Interviewer: The starting design is a 75-residue minibinder against an SMI1/KNR4 family protein from Pasteurella.

Target: MDNYQKITLLLKDKINNTVLLENKVLLTSCYKNLNTEIPEDKIVISEVIPDDEYEAVLTNFAPYMEIDNLLPFLVAMGGNQVFCIGYGVENYGLIYYYDMDFGCFELEGDNLDNFLLKLA

Starting binder: MRKRKEGAPLFEVLIFRYKKDGRTIEVEFSKGDTAEGVKEFLAEVDVEKLRARELFVRRFVEWYADDLEEEERRQ

Modelled complex:
């Protein structure tokens, strides 16, 4: 089972009720790079990307990214921001924030569990 | 704003999937489309009725239209 498949199974296991994540908030102060670069104080989760849409979303997303092997799994705010999880060898399980205006930010080495605990 | 790398080839297919009137609609765009055709499609989509993940994907359709326009200028 390759790393992409492992990550999609991890997401299915950890995010099994999409309603529980909608409208949850990440404070940008939780991560120094976000706190420094992002003007908003909080990032509101709008939708979980369902697993049957991962392939189509990735097809559109990957060609525009400087960082390889990122899978978007949460959409935030009005749709210009997403959280991604790494499925490559060197970024496996790492969480990223992508902002169409400000770029891509690794969330200080957090894994999915650590990241989810910071959502309120 | 992030765009595909300068000089990178235009990718083969872009997929836009959204709900309209209770139905899931899926549209594919490719190198055979025109920038004008893609932009006309985008103008027909009511953005106020789109979910956040549909707005996310719609942004890439906008970027693809820009890419097609640039390719058209090179020819």
């Amino acid at each position: 089972m390759d790393n992409y498949q492992k990550i999609t199974l991890l997401l299915k296991d950890k995010i099994n009720n999409t309603v529980l994540l909608e409208n949850k908030v990440l404070l940008t102060s939780c991560y120094k790079n976000l706190n420094t670069e992002i003007p908003e104080d909080k990032i509101v989760i709008s939708e979980v990307i369902p697993d049957d849409e991962y392939e189509a979303v990735l097809t559109n997303f990957a060609p525009y990214m400087e960082i390889d092997n990122l899978l978007p799994f949460l959409v935030a705010m009005g749709g210009n921001q997403v959280f991604c999880i790494g499925y490559g060898v060197e970024n496996y399980g790492l969480i990223y924030y992508y902002d169409m205006d400000f770029g891509c930010f690794e969330l200080e080495g957090d894994n999915l569990d650590n990241f989810l605990l910071k959502l309120a | 704003m992030r765009k595909r790398k300068e000089g990178a080839p235009l990718f083969e297919v872009l997929i836009f999937r959204y709900k309209k009137d209770g139905r899931t609609i899926e549209v594919e765009f490719s190198k055979g489309d025109t920038a004008e055709g893609v932009k006309e499609f985008l103008a027909e989509v009511d953005v106020e009725k789109l979910r956040a993940r549909e707005l996310f994907v719609r942004r890439f359709v906008e970027w693809y239209a820009d890419d097609l326009e640039e390719e058209e200028r090179r020819q």

How does it sit?

Designer: Mostly on its second helix. Binder F56, F60 and W63 cover a hydrophobic patch around target F61, Y64 and M100, while binder R53 pairs with target E47 and E53. The first strand passes target N60, and the opening loop reaches target P63, Y64 and E66. All structures and binding effects here come from computation, not measurement.

Interviewer: What does W63F do in that helix?

Designer: It is predicted to be tolerated, and the start remains the incumbent. Phenylalanine lies against target Y64 and M100 as tryptophan does, so a smaller aromatic ring seems sufficient.

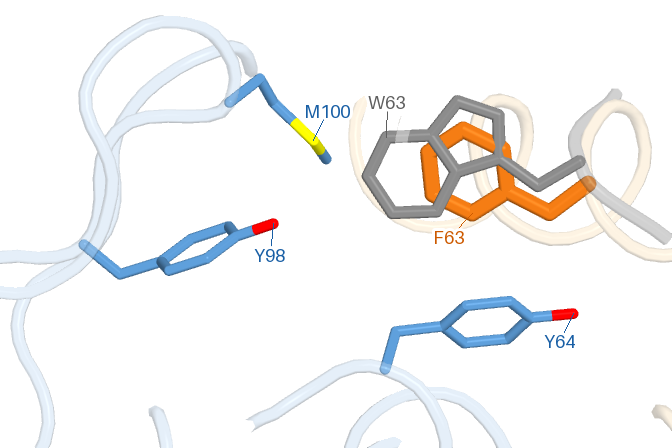
W63F beside target Y64, Y98 and M100, with the old side chain gray, the new one orange and target residues blue. Here and below, any dashes link polar atoms that lie close in one sampled model; the text follows the consensus of the predictions, so the two can differ.

Interviewer: And V57M, in the same helix?

Designer: Predicted binding is far stronger, and this design becomes the incumbent. Valine only grazes target V57 and N60, whereas methionine settles against both and target A56. Its longer, flexible side chain probably fills space that valine leaves empty. Binder I15 also gains contact with target A56.

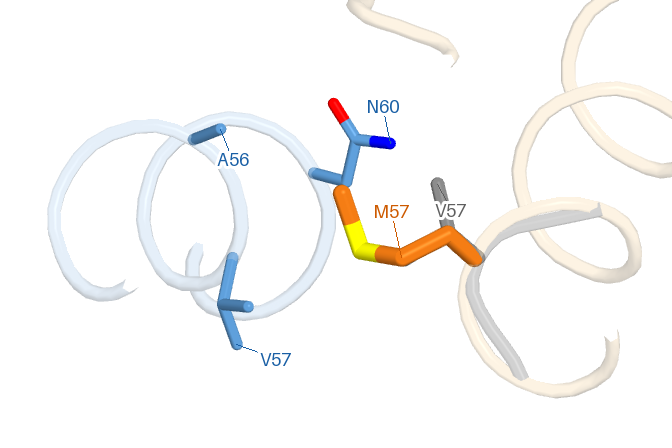
V57M with target A56, V57 and N60.

Interviewer: What about V13K+L14Q, in the first strand?

Designer: The pair is predicted to be advantageous and is carried forward. Lysine rests on target T59, which valine hardly reaches. Glutamine keeps leucine's contact with target N60 and adds a hydrogen bond to the backbone of target T59, something leucine's side chain cannot do. Either substitution, or both, could be responsible.

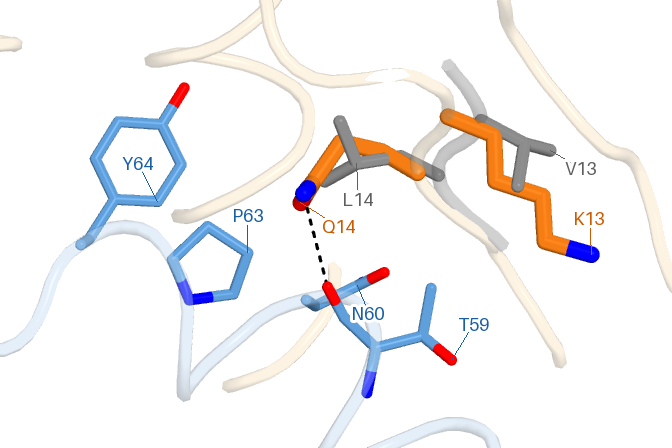
V13K+L14Q with target T59, N60, P63 and Y64.

Interviewer: How does R53H fare, early in the second helix?

Designer: It is level by the score, so arginine stays. Histidine gives up the salt bridges to target E47 and E53 but hydrogen-bonds to E47 and keeps the backbone bond there. Binder R17 and R51 now pair with target E53, which may compensate.

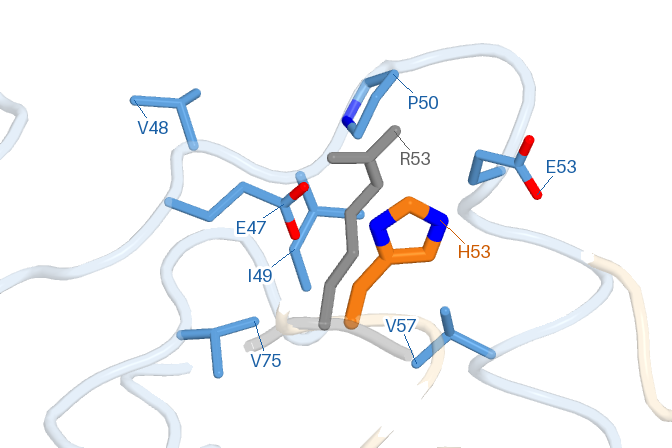
R53H with target residues including E47, I49, P50 and E53.

Interviewer: And M57Q?

Designer: Predicted binding is far weaker. Glutamine still touches target V57 but loses methionine's packing against target A56 and N60. The two side chains are similar in length, which suggests that this spot needs hydrophobic character as well as reach.

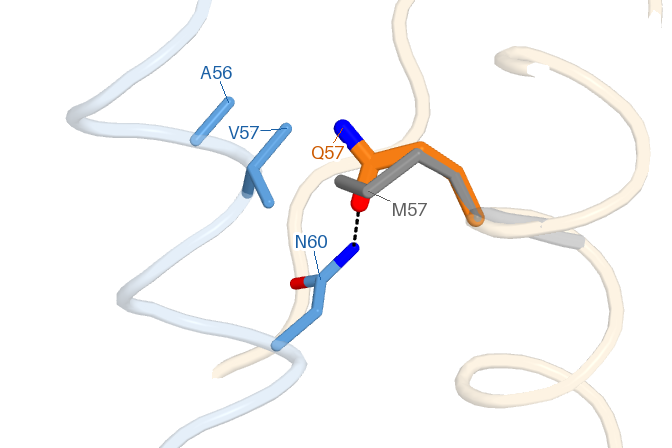
M57Q with target A56, V57 and N60.

Interviewer: What happens next door, with F56E?

Designer: It is predicted to be severely damaging. Phenylalanine nestles among target F61, G79, V82 and M100, and burying a charge there would probably be costly. The variant cannot be placed reliably, so its own contacts are unknown.

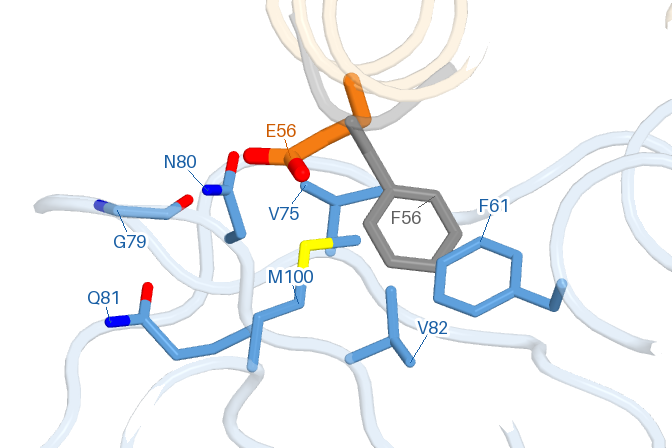
F56E with target residues including F61, G79, V82 and M100.

Interviewer: And W63Q+Y64V, further along the binder's helix?

Designer: That design is inferior by the score. Glutamine only brushes target Y98 and M100, where tryptophan covers target Y64 and M100. Valine touches target Y64 but lacks the backbone hydrogen bond that the binder's tyrosine makes to it. Binder F11 also loses its contacts. Lost aromatic surface is a plausible cause, though neither substitution is isolated.

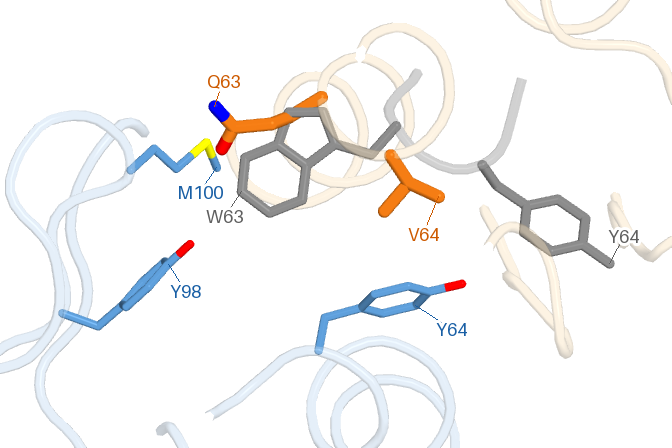
Binder W63Q+Y64V with target Y64, Y98 and M100.

Interviewer: What does F11P do in the opening loop?

Designer: Predicted binding is stronger, making this the incumbent. Proline sits against target P63 and Y64, as phenylalanine does. Binder R4 and K5 gain contact with target Y64 and E66 respectively, and binder Q14 adds a hydrogen bond to the backbone of target N60. Proline's rigidity may hold the loop in a helpful shape.

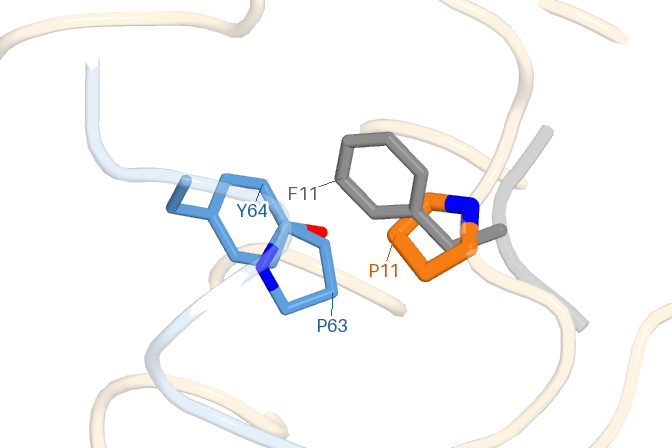
F11P with target P63 and Y64.

Interviewer: And M1A, at the start of the chain?

Designer: Predicted binding is essentially unchanged, and the incumbent stands. Methionine skims target Y98 through D101, while alanine makes a backbone-to-backbone hydrogen bond with target M100. That bond needs no particular side chain, so methionine's bulk appears dispensable.

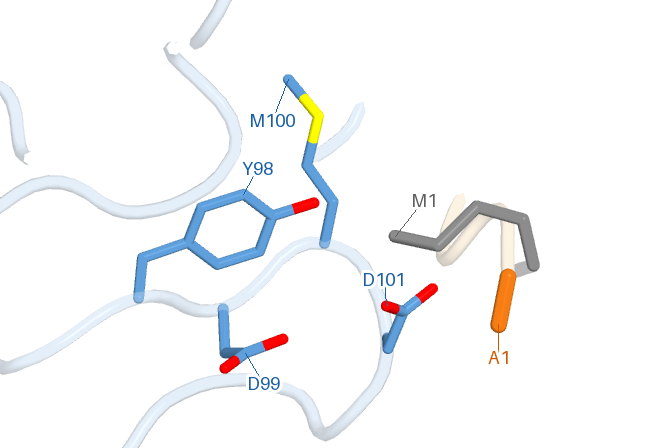
M1A with target Y98, D99, M100 and D101.

Interviewer: What about K5A, in the same loop?

Designer: It is predicted to be tolerated, but is not kept. Lysine leans on target E66, and alanine has no lasting contact, so that interaction seems to contribute little.

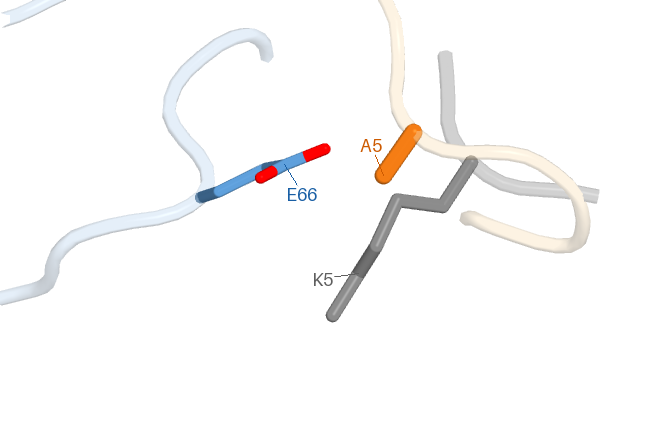
K5A with target E66.

Interviewer: Back in the second helix, how does R59Y compare?

Designer: About equal by the score, leaving the incumbent in place. Tyrosine keeps arginine's contact with target M100, reaches target G79 and N80, and hydrogen-bonds to the backbone of target G78. However, binder F56 loses touch with target M100, which may offset the additions.

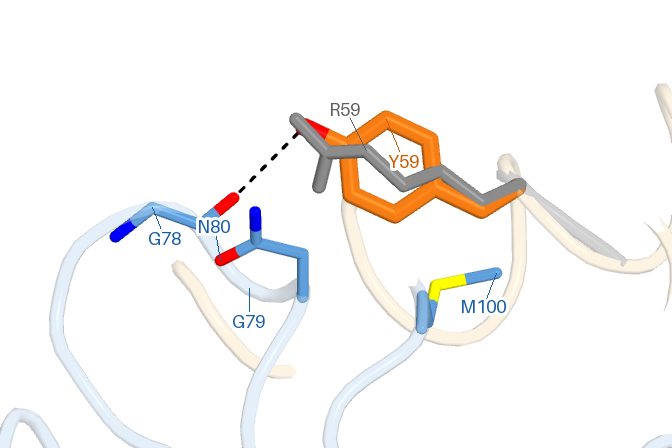
R59Y with target G78, G79, N80 and M100.

Interviewer: And R4L+L55T, in the loop and helix respectively?

Designer: Together they are predicted to be tolerated, without displacing the incumbent. Leucine takes over arginine's contact with target Y64. Threonine meets target G79, which the original leucine only grazes. Neither original side chain looks essential.

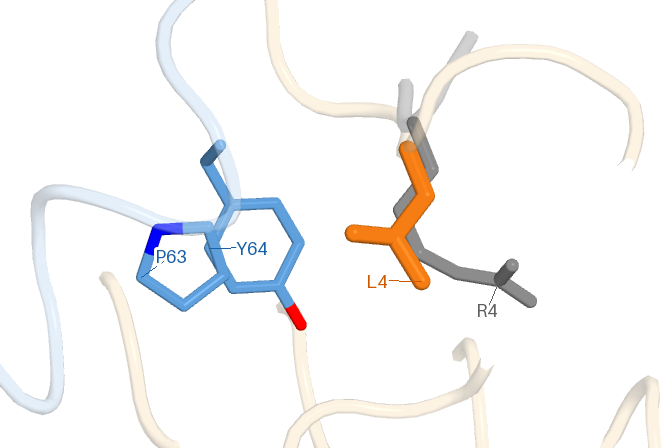
R4L with target P63 and Y64.

Interviewer: What does D67K do, late in the helix?

Designer: It is predicted to be damaging. Aspartate lies against target Y64 and hydrogen-bonds to it, whereas lysine scarcely contacts it. Aspartate can accept a bond from a tyrosine hydroxyl and charged lysine cannot, which may explain the decline despite new contacts from the binder's opening loop.

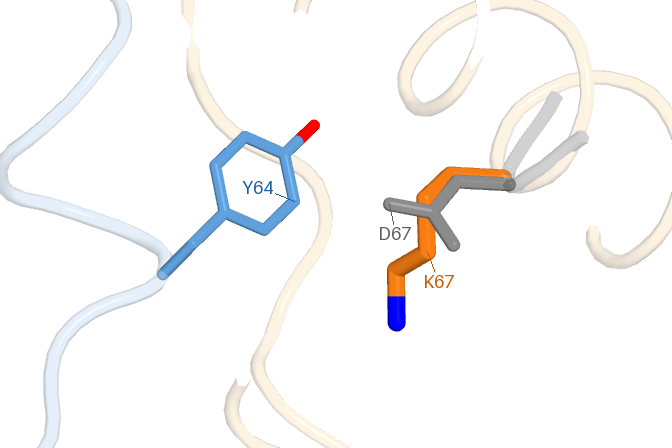
D67K with target Y64.

Interviewer: And Q14R, in the first strand?

Designer: That design is far inferior by the score. Arginine still touches target N60 and now bonds to target Y64, but glutamine's hydrogen bonds to the target backbone at T59 and N60 disappear. Binder P11 and D67 also stop packing against target Y64, so the longer side chain may disturb its neighbors.

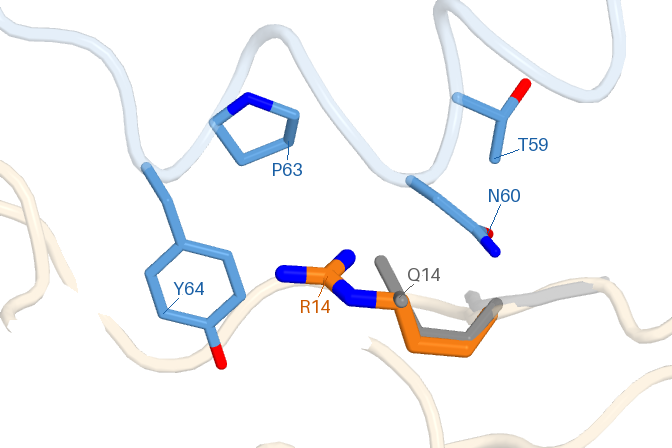
Q14R with target T59, N60, P63 and Y64.

Interviewer: How does R53M fare?

Designer: Predicted binding is far weaker, and no dependable bound arrangement emerges. Arginine forms salt bridges with target E47 and E53, and histidine can still hydrogen-bond there. Methionine offers neither, so this acidic patch probably needs a polar partner.

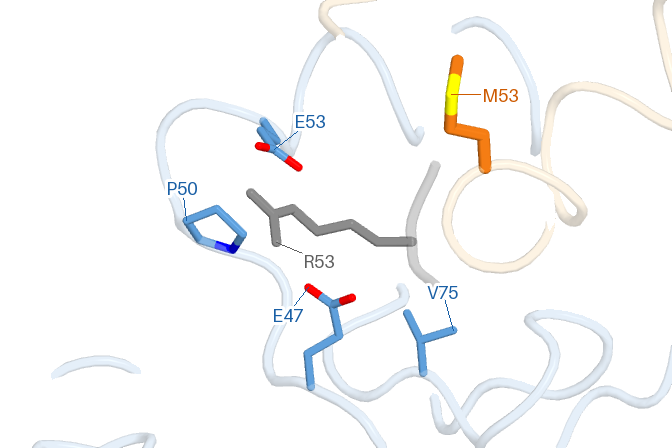
R53M laid onto the earlier design's pose, with target E47, P50, E53 and V75.

Interviewer: And R53K+R59K?

Designer: The pair is predicted to be tolerated, and the incumbent keeps its arginines. Binder K53 retains the salt bridge to target E53 and the backbone bond to target E47, though not the salt bridge there. Binder K59 touches target M100 as arginine does. Lysine seems to preserve enough of each role.

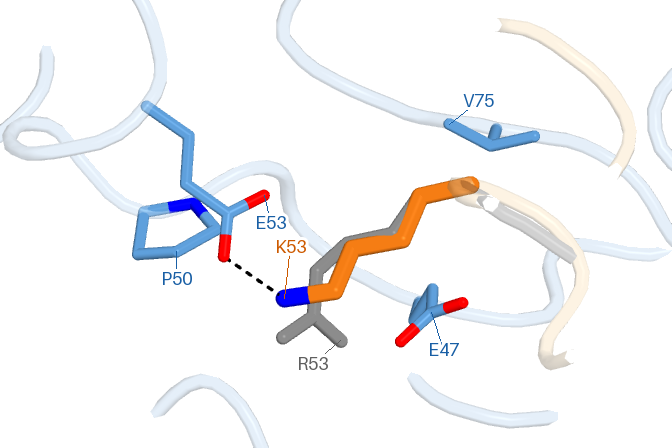
R53K with target E47, P50, E53 and V75.

Interviewer: What about I25Y, in the second strand?

Designer: It is neutral by the score and is not adopted. Neither isoleucine nor tyrosine makes steady contact with the target, consistent with a position outside the interface.

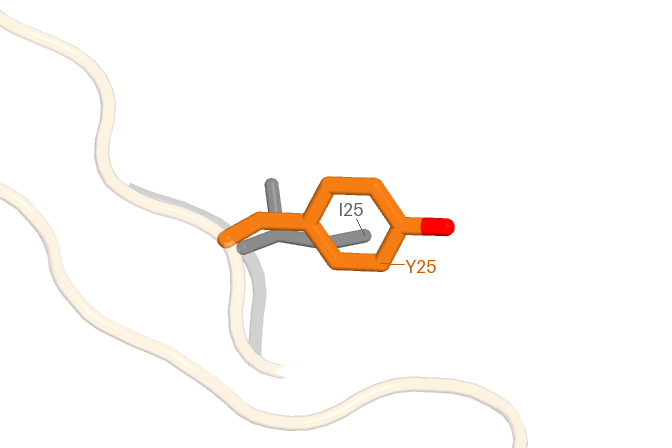
I25Y, with no target residue close enough to be drawn.

Interviewer: And F56S, in the second helix?

Designer: Predicted binding is weaker. Serine still touches target F61 and G79 and hydrogen-bonds to the latter's backbone, but it loses phenylalanine's contacts with target V82 and M100. The new bond apparently cannot replace a ring that fills the hydrophobic site.

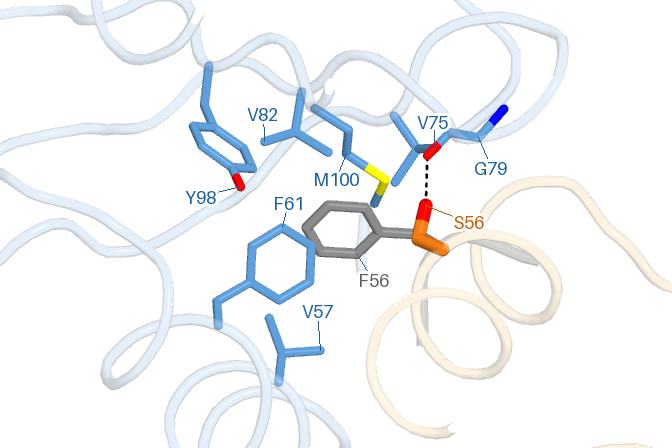
F56S with target residues including F61, G79, V82 and M100.

Interviewer: Which design is best overall?

Designer: The one carrying F11P+V13K+L14Q+V57M. Its predicted binding is far stronger than the start's, and its interface is modelled with confidence.

Final binder: MRKRKEGAPLPEKQIFRYKKDGRTIEVEFSKGDTAEGVKEFLAEVDVEKLRARELFMRRFVEWYADDLEEEERRQ

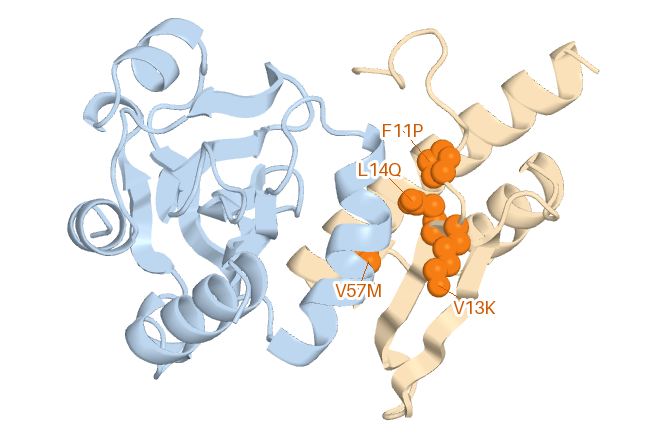
The final complex, with the target pale blue, the binder pale orange and side chains that differ from the start as orange spheres.

Interviewer: So what does this target want from a binder?

Designer: The predictions favor a hydrophobic center on the binder's helix: F56 among target F61, V82 and M100, M57 against target A56, V57 and N60, and probably an aromatic ring at position 63. Binder F60 lies in that center too, though no substitution tests it.

Around it, they favor a positive or hydrogen-bonding side chain at binder position 53 for target E47 and E53, glutamine at 14 for the target backbone at T59 and N60, aspartate at 67 for target Y64, and proline at 11 in the loop. Binder K13 is kept, but its own contribution is unresolved. Binder positions 1, 4, 5, 25, 55 and 59 accept the substitutions tried.

On the binder, the predictions disfavor an acidic or small residue at 56, a polar one at 57, a nonpolar one at 53, arginine at 14, lysine at 67, and removing the rings at 63 and 64 together.